The surface this binder covers is a largely helical patch on the bacterial S23 ribosomal protein, where charged and hydrophobic side chains from near both ends of the chain lie together. The binder is a nanobody, and both chains are numbered sequentially as shown, without an antibody numbering scheme. However believable they look, all structures and binding effects here are computed, not measured.

Target: MANFKELLVWQKSIDFVTEIYRITGSFPKDEMYGLVSQIRRASVSIPSNIAEGNSRRSKLDYLQFLKIARGSCAEVETQLIISKNLNYLNEENYKKLNEHIIEISKMLNGLINSLQ

Starting nanobody: EVQLVESGGGVVQPGGSLRLSCAASGFTVSSATMYWYRQAAGIERELIASIMSLGGTIYVKSVKGRFTISRDNSENTMYLQMNSLRAEDTGLYYCAKLRPVSPDSGYIRVRDLVYWGQGTLVTVSS

Structure prediction before any mutation:
Amino acid sequence: MANFKELLVWQKSIDFVTEIYRITGSFPKDEMYGLVSQIRRASVSIPSNIAEGNSRRSKLDYLQFLKIARGSCAEVETQLIISKNLNYLNEENYKKLNEHIIEISKMLNGLINSLQ
Amino acid sequence: EVQLVESGGGVVQPGGSLRLSCAASGFTVSSATMYWYRQAAGIERELIASIMSLGGTIYVKSVKGRFTISRDNSENTMYLQMNSLRAEDTGLYYCAKLRPVSPDSGYIRVRDLVYWGQGTLVTVSS
């Protein structure tokens, strides 16, 4: 039985999503169906794919979902840069979120490598 | 030195409430990732609640809606408020603090990456 809630990377990604929703709540209303929608979807994809892969009984399936989650980390990193450049995200918040997404990506790399 | 001291356990009737405390030293709770685990007799410790460094909280299904994890930065203490207690909630309750870990590690199971407290006993009986 898979218990993805015991995975540190899943827990850190949930924490990250919660903060993304909090911070993007202050973005301009005009972005609600634009950048806000995109970054929230990409960030939710991270823990969702970790959980989906962990619940599968196939190592190959698990690896595929983990690689999708890692790809979503790169998408979020890009969207954080865009958010900073548009002045929706101050430098302090950008640094904190960027460090966190990089950490999650590194943990996904470690987990992927351990399964290959 | 990281130290975690749990308190607040005791005997309570079904439907009752308890509030557990985890007094921390050697680190600041406000930026730490911390957990509550419980252990029933003859069973491996079970993660039941998490509070992450950015403030996110996670609960397992069996306690969600009944238990609340929180922390008080001014007292450097984490709490577990337990409401609507049931007989199956009986066990030793441990607080735990995530160790410094390498993000490149392929091993990421939380229970193997924490400092543990000594535990506090909760008994729910009629």

At the outset, the nanobody's CDR2 loop lies across target Q11 and D15, its CDR3 loop covers target L8, and its framework residues Y37 and L47 meet target E6. Each candidate is a mutation of the current lead, the best nanobody so far, and is compared with it.

Q: Binder I108, in CDR3, only grazes target E6, L7 and L8. What happens when I108→G removes its side chain?

A: The result is a predicted gain, and G108 is carried forward. Its backbone now hydrogen-bonds to the backbone of target L8. Glycine probably lets the loop approach more closely than a branched side chain allows.

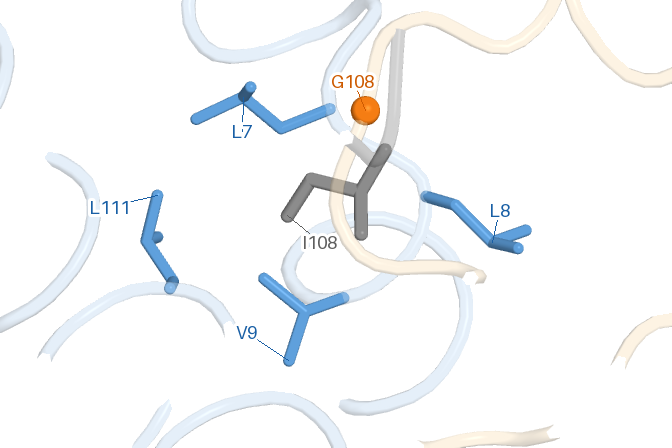
I108→G near target L7, L8, V9 and L111, with the old side chain gray, the new residue orange and the target's residues blue. Throughout, dashed lines are the polar contacts of just the one model drawn; some don't hold up in repeat predictions, and the text doesn't count them.

Q: In CDR2, binder M52 rests against target Q11, K12 and D15. How does M52→L fare?

A: It scores below the current lead, so methionine stays. Leucine keeps only the contact with D15, which suggests that a longer, unbranched chain is better at spanning this stretch of helix.

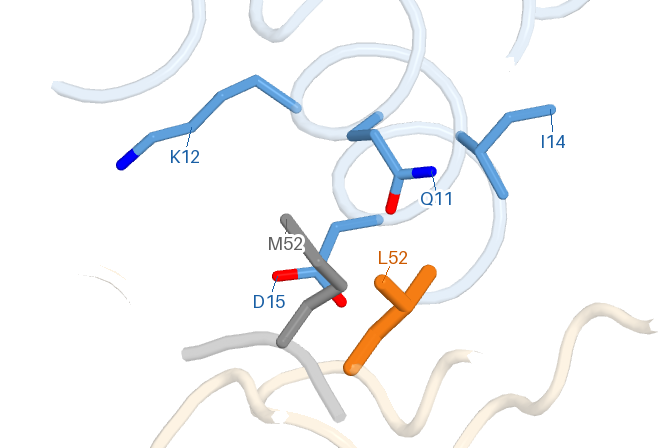
M52→L beside target Q11, K12, I14 and D15.

Q: Binder L113 of CDR3 leans on target L8. What follows from L113→N?

A: A large predicted loss follows. Asparagine still touches L8, but the nanobody shifts, gaining contacts with target K12, R22 and M107 while losing its framework packing against E6 and the hydrogen bond from binder S50 to Q11. Pairing leucine with leucine may help set the binder's orientation.

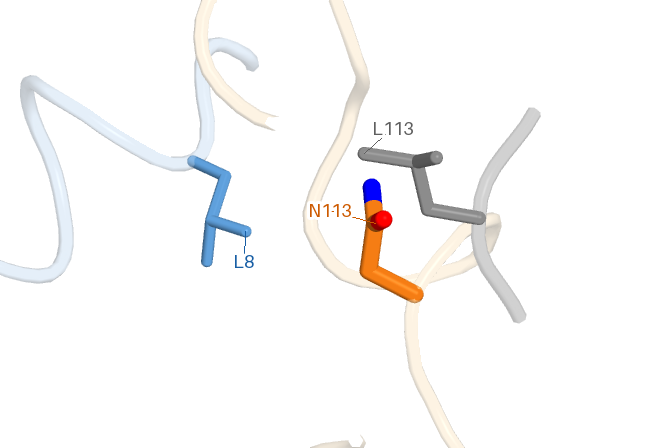
L113→N next to target L8.

Q: Binder D104, also in CDR3, brushes target K106 and G110. Does D104→S make a difference?

A: It brings a predicted loss. Serine finds no lasting contact, and binder R111 loses its backbone hydrogen bond to target E6, while both it and V110 stop packing there. The aspartate may steady the loop, perhaps through attraction to the positive K106.

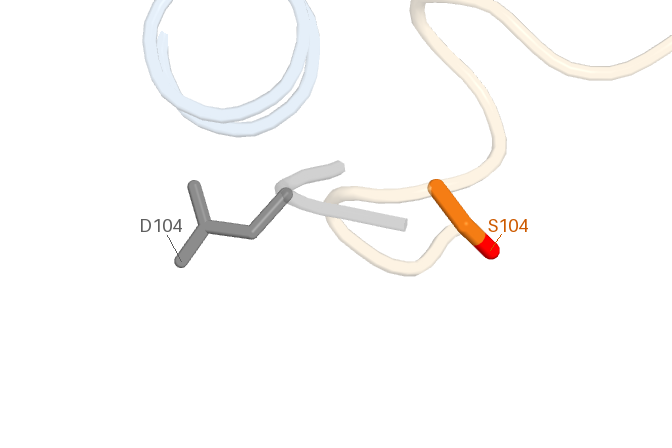
D104→S, with the old binder laid onto the new pose and no target residue near enough to draw.

Q: Binder G55 in CDR2 makes faint contact with target D15. What does G55→L do?

A: The candidate scores far below the current lead. Leucine merely skims target R22, while binder S53 loses its backbone hydrogen bond to D15 and M52 leaves target K12. A bulky residue likely distorts the turn that faces the aspartate.

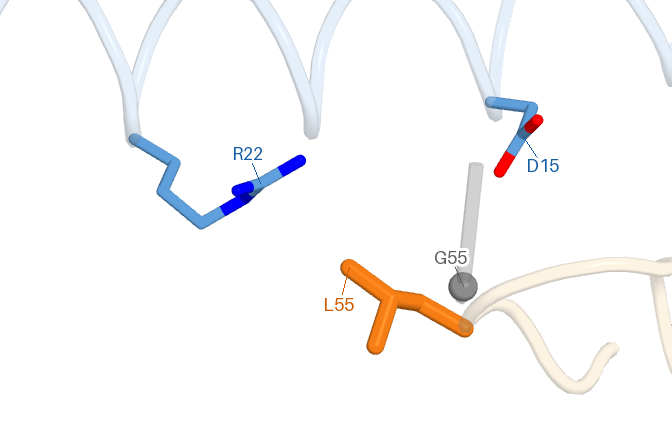
G55→L with target D15 and R22.

Q: Next door, binder G56 hydrogen-bonds to target D15 through its backbone. What about G56→A?

A: This one scores above the current lead and replaces it, adding A56 to G108. The hydrogen bond survives, and alanine also nestles against target D15 and T18. Its methyl group appears to fill a small space without upsetting the turn.

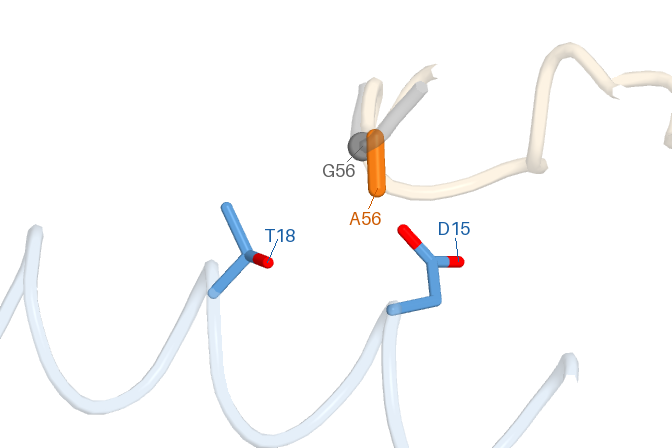
G56→A with target D15 and T18.

Q: Binder L98, early in CDR3, sits against target L8. How does L98→M compare?

A: The predicted loss is large. Methionine still meets L8, but binder S50 loses its hydrogen bond to target Q11, and M52 comes away from Q11 and K12. Leucine's compact shape may be what lets CDR2 settle nearby.

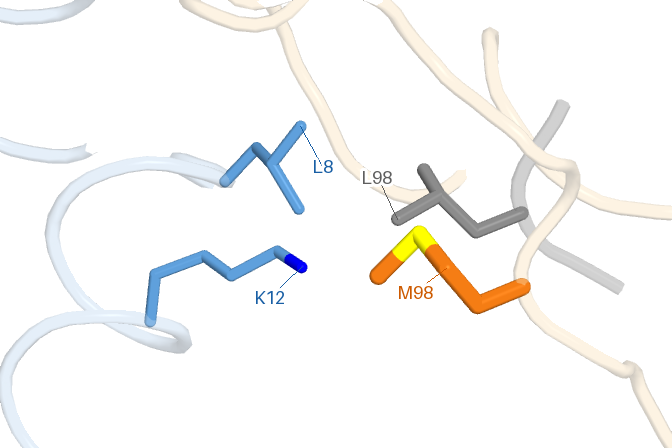
L98→M near target L8 and K12.

Q: Binder G106 in CDR3 lightly touches target L8 and M107. What comes of G106→A?

A: It falls far below the current lead. No reliable binding arrangement emerges, so there are no contacts to explain the result. Possibly the loop needs a backbone conformation that favors glycine, or has no room for a methyl group.

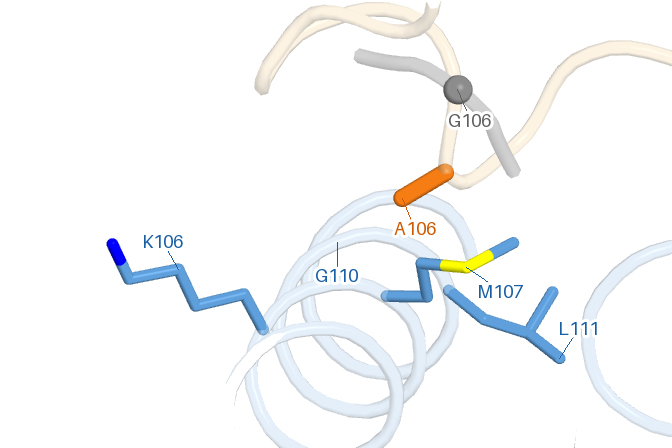
G106→A laid onto the earlier design's pose, near target K106, M107, G110 and L111.

Q: Binder L54 in CDR2 lies against target D15, E19, K96 and H100, and its backbone hydrogen-bonds to D15. Where does L54→Y land?

A: It lands far below the current lead. Tyrosine keeps only the packing with D15 and E19, and the backbone bonds from binder positions 53, 54 and 55 to D15 disappear. The long, rigid side chain probably pushes the turn out of place.

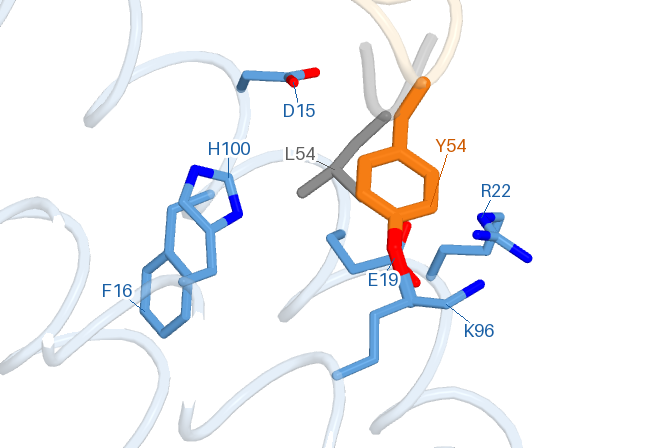
L54→Y among target D15, E19, K96 and H100.

Q: Return to binder D104 and its light contact with target K106 and G110. What does the hydrophobic mutation D104→I give?

A: It gives a large predicted loss. Isoleucine only grazes G110, and CDR2 gives up contacts with target K12, D15 and H100. Serine and isoleucine both remove a negative charge near K106, a plausible shared cause, although the local contacts do not explain the changes in CDR2.

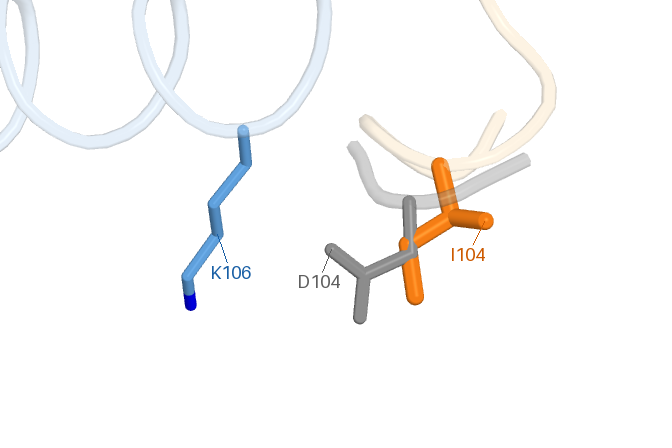
D104→I beside target K106.

Q: Binder L54 reaches from target D15 and E19 across to K96 and H100. How does L54→F, a ring without tyrosine's hydroxyl, behave?

A: It scores below the current lead, though by less than tyrosine. Phenylalanine preserves leucine's own contacts, yet neighboring G55 loses its backbone bond to D15. The ring seems to fit at some cost to the turn's geometry.

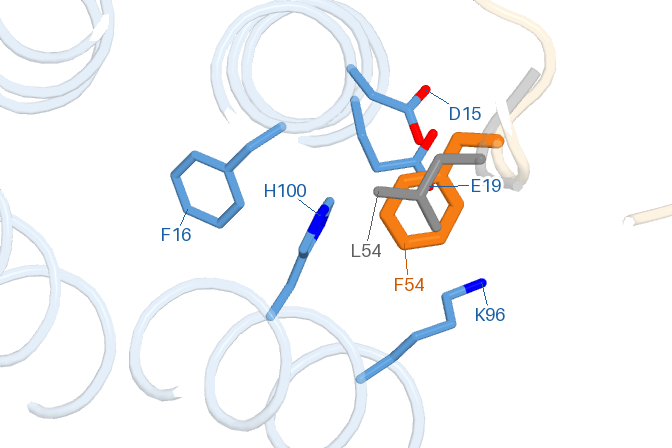
L54→F among target D15, F16, E19, K96 and H100.

Q: Binder I58 in CDR2 is seated on target W10, Q11 and I14. What is the effect of I58→N?

A: The effect is a large predicted loss. Asparagine retains just a trace of contact with I14. Binder Y35 takes over from S50 in bonding to Q11, and S53 and G55 lose their bonds to target D15. A polar amide is presumably a poor partner for tryptophan and isoleucine, leaving CDR2 less well anchored.

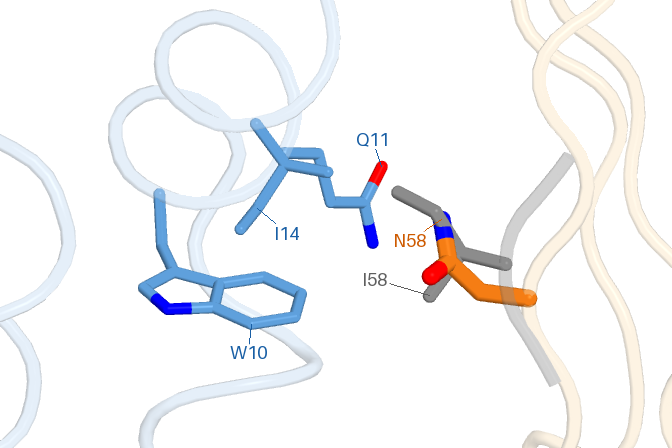
I58→N facing target W10, Q11 and I14.

Q: The target residues touching binder L54 include the acidic D15 and E19 as well as K96 and H100. What happens when L54→K puts a positive charge among them?

A: The candidate scores far below the current lead. Lysine touches and hydrogen-bonds to H100 but forms no salt bridge, and binder positions 53 to 55 lose their backbone bonds to D15. Like both aromatic replacements, it costs the G55 bond, suggesting that leucine's shape supports the turn.

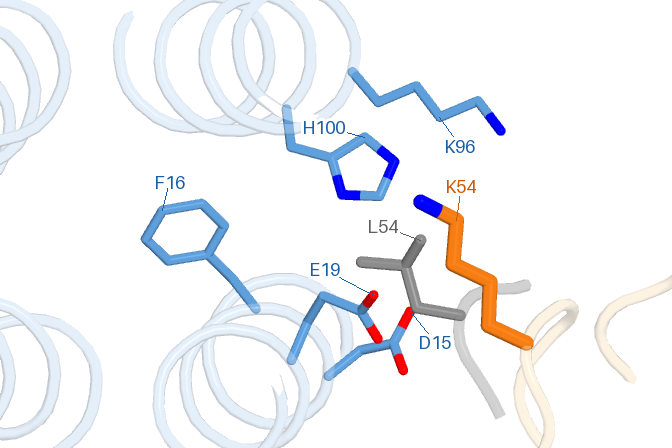
L54→K among target D15, E19, K96 and H100.

Q: Binder Y107 in CDR3 covers target G110, L111 and S114. How does Y107→N turn out?

A: A large loss is predicted. Asparagine reaches only L111, and binder R111 stops packing against target E6. A broad ring probably suits the shallow surface that a glycine leaves on a helix, which a short amide cannot cover.

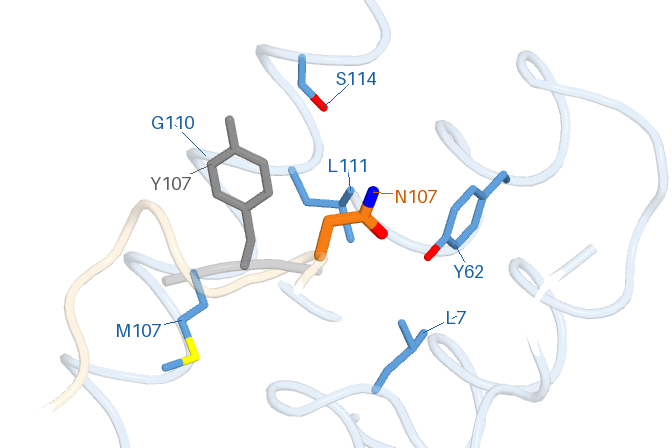
Y107→N near target M107, G110, L111 and S114.

Q: Binder L98 has target L8 as its partner. What does the larger side chain of L98→F bring?

A: It brings a large predicted loss. Phenylalanine touches target Q11 and K12 as well as L8, but the nanobody moves. New contacts form with target D15, T18 and E19, while binder Y37 lets go of E6 and S50 loses its bond to Q11. Methionine costs that same S50 bond, so this position likely acts as a spacer suited to leucine.

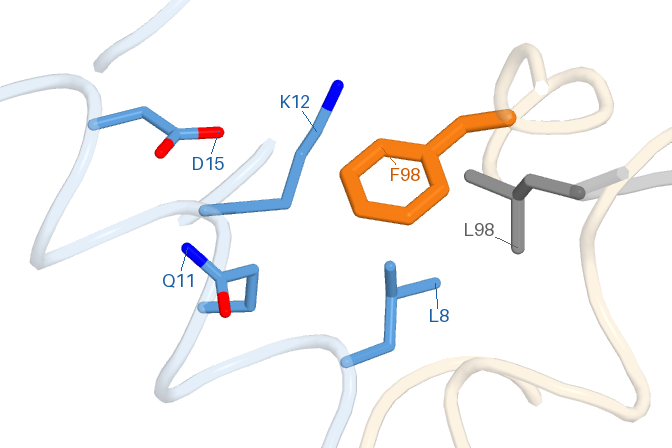
L98→F with target L8, Q11, K12 and D15.

Q: Binder T33, in CDR1, has no consistent contact with the target. Does T33→D change anything?

A: It yields a predicted gain, and D33 joins the current lead. Aspartate forms a salt bridge with target K12. That attraction apparently outweighs both the nearby like charge of target D15 and the loss of packing between binder R111 and target E6.

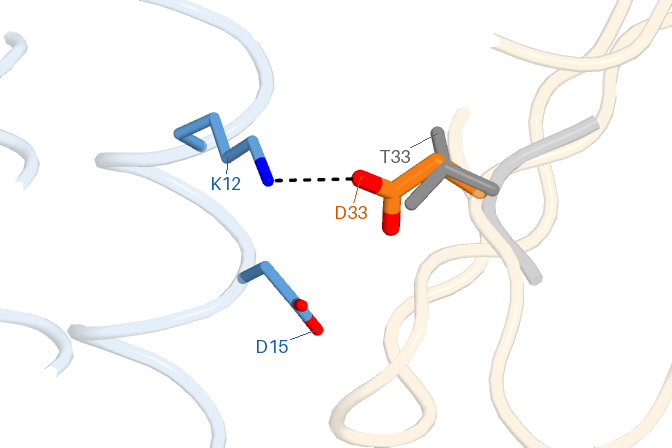
T33→D near target K12 and D15.

The best design overall carries T33→D/G56→A/I108→G. It scores far above the starting nanobody, and its interface is predicted with confidence.

Final nanobody: EVQLVESGGGVVQPGGSLRLSCAASGFTVSSADMYWYRQAAGIERELIASIMSLGATIYVKSVKGRFTISRDNSENTMYLQMNSLRAEDTGLYYCAKLRPVSPDSGYGRVRDLVYWGQGTLVTVSS

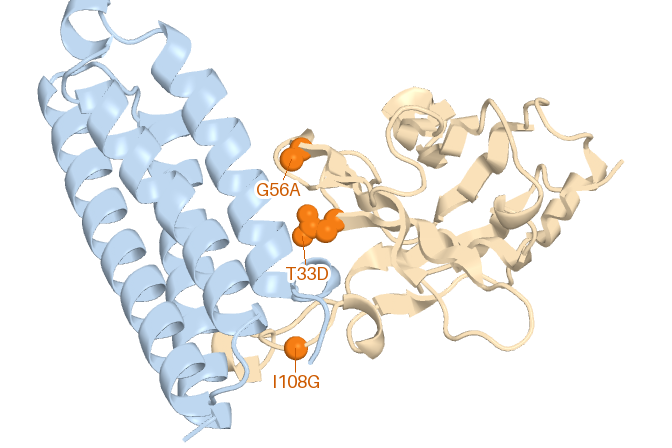
The whole final complex, with the target pale blue, the binder pale orange and the side chains that differ from the start as orange spheres.

On this target, the predictions favor a binder that uses its backbone as much as its side chains. The CDR2 turn from S53 to A56 hydrogen-bonds to target D15 and does best with leucine at 54, glycine at 55 and alanine at 56. In CDR3, G108 and V110 pair with the backbone of target L8 and E6, respectively.

Around these bonds, they favor closely fitted hydrophobic side chains: binder L98, V110 and L113 around target L8, I58 on target W10 and I14, a flexible M52 along target Q11 and D15, and an aromatic Y107 over target G110 and L111. Polar partners complete the interface, with binder D33 meeting target K12, S50 meeting target Q11, and Y37 and R111 meeting target E6.

The predictions disfavor adding bulk at binder G55 or G106, reshaping M52, L54 or L98, removing the charge of D104, and putting asparagine in place of I58, Y107 or L113. Above all, they count against a new contact that comes at the expense of the hydrogen bonds to target E6, Q11 or D15.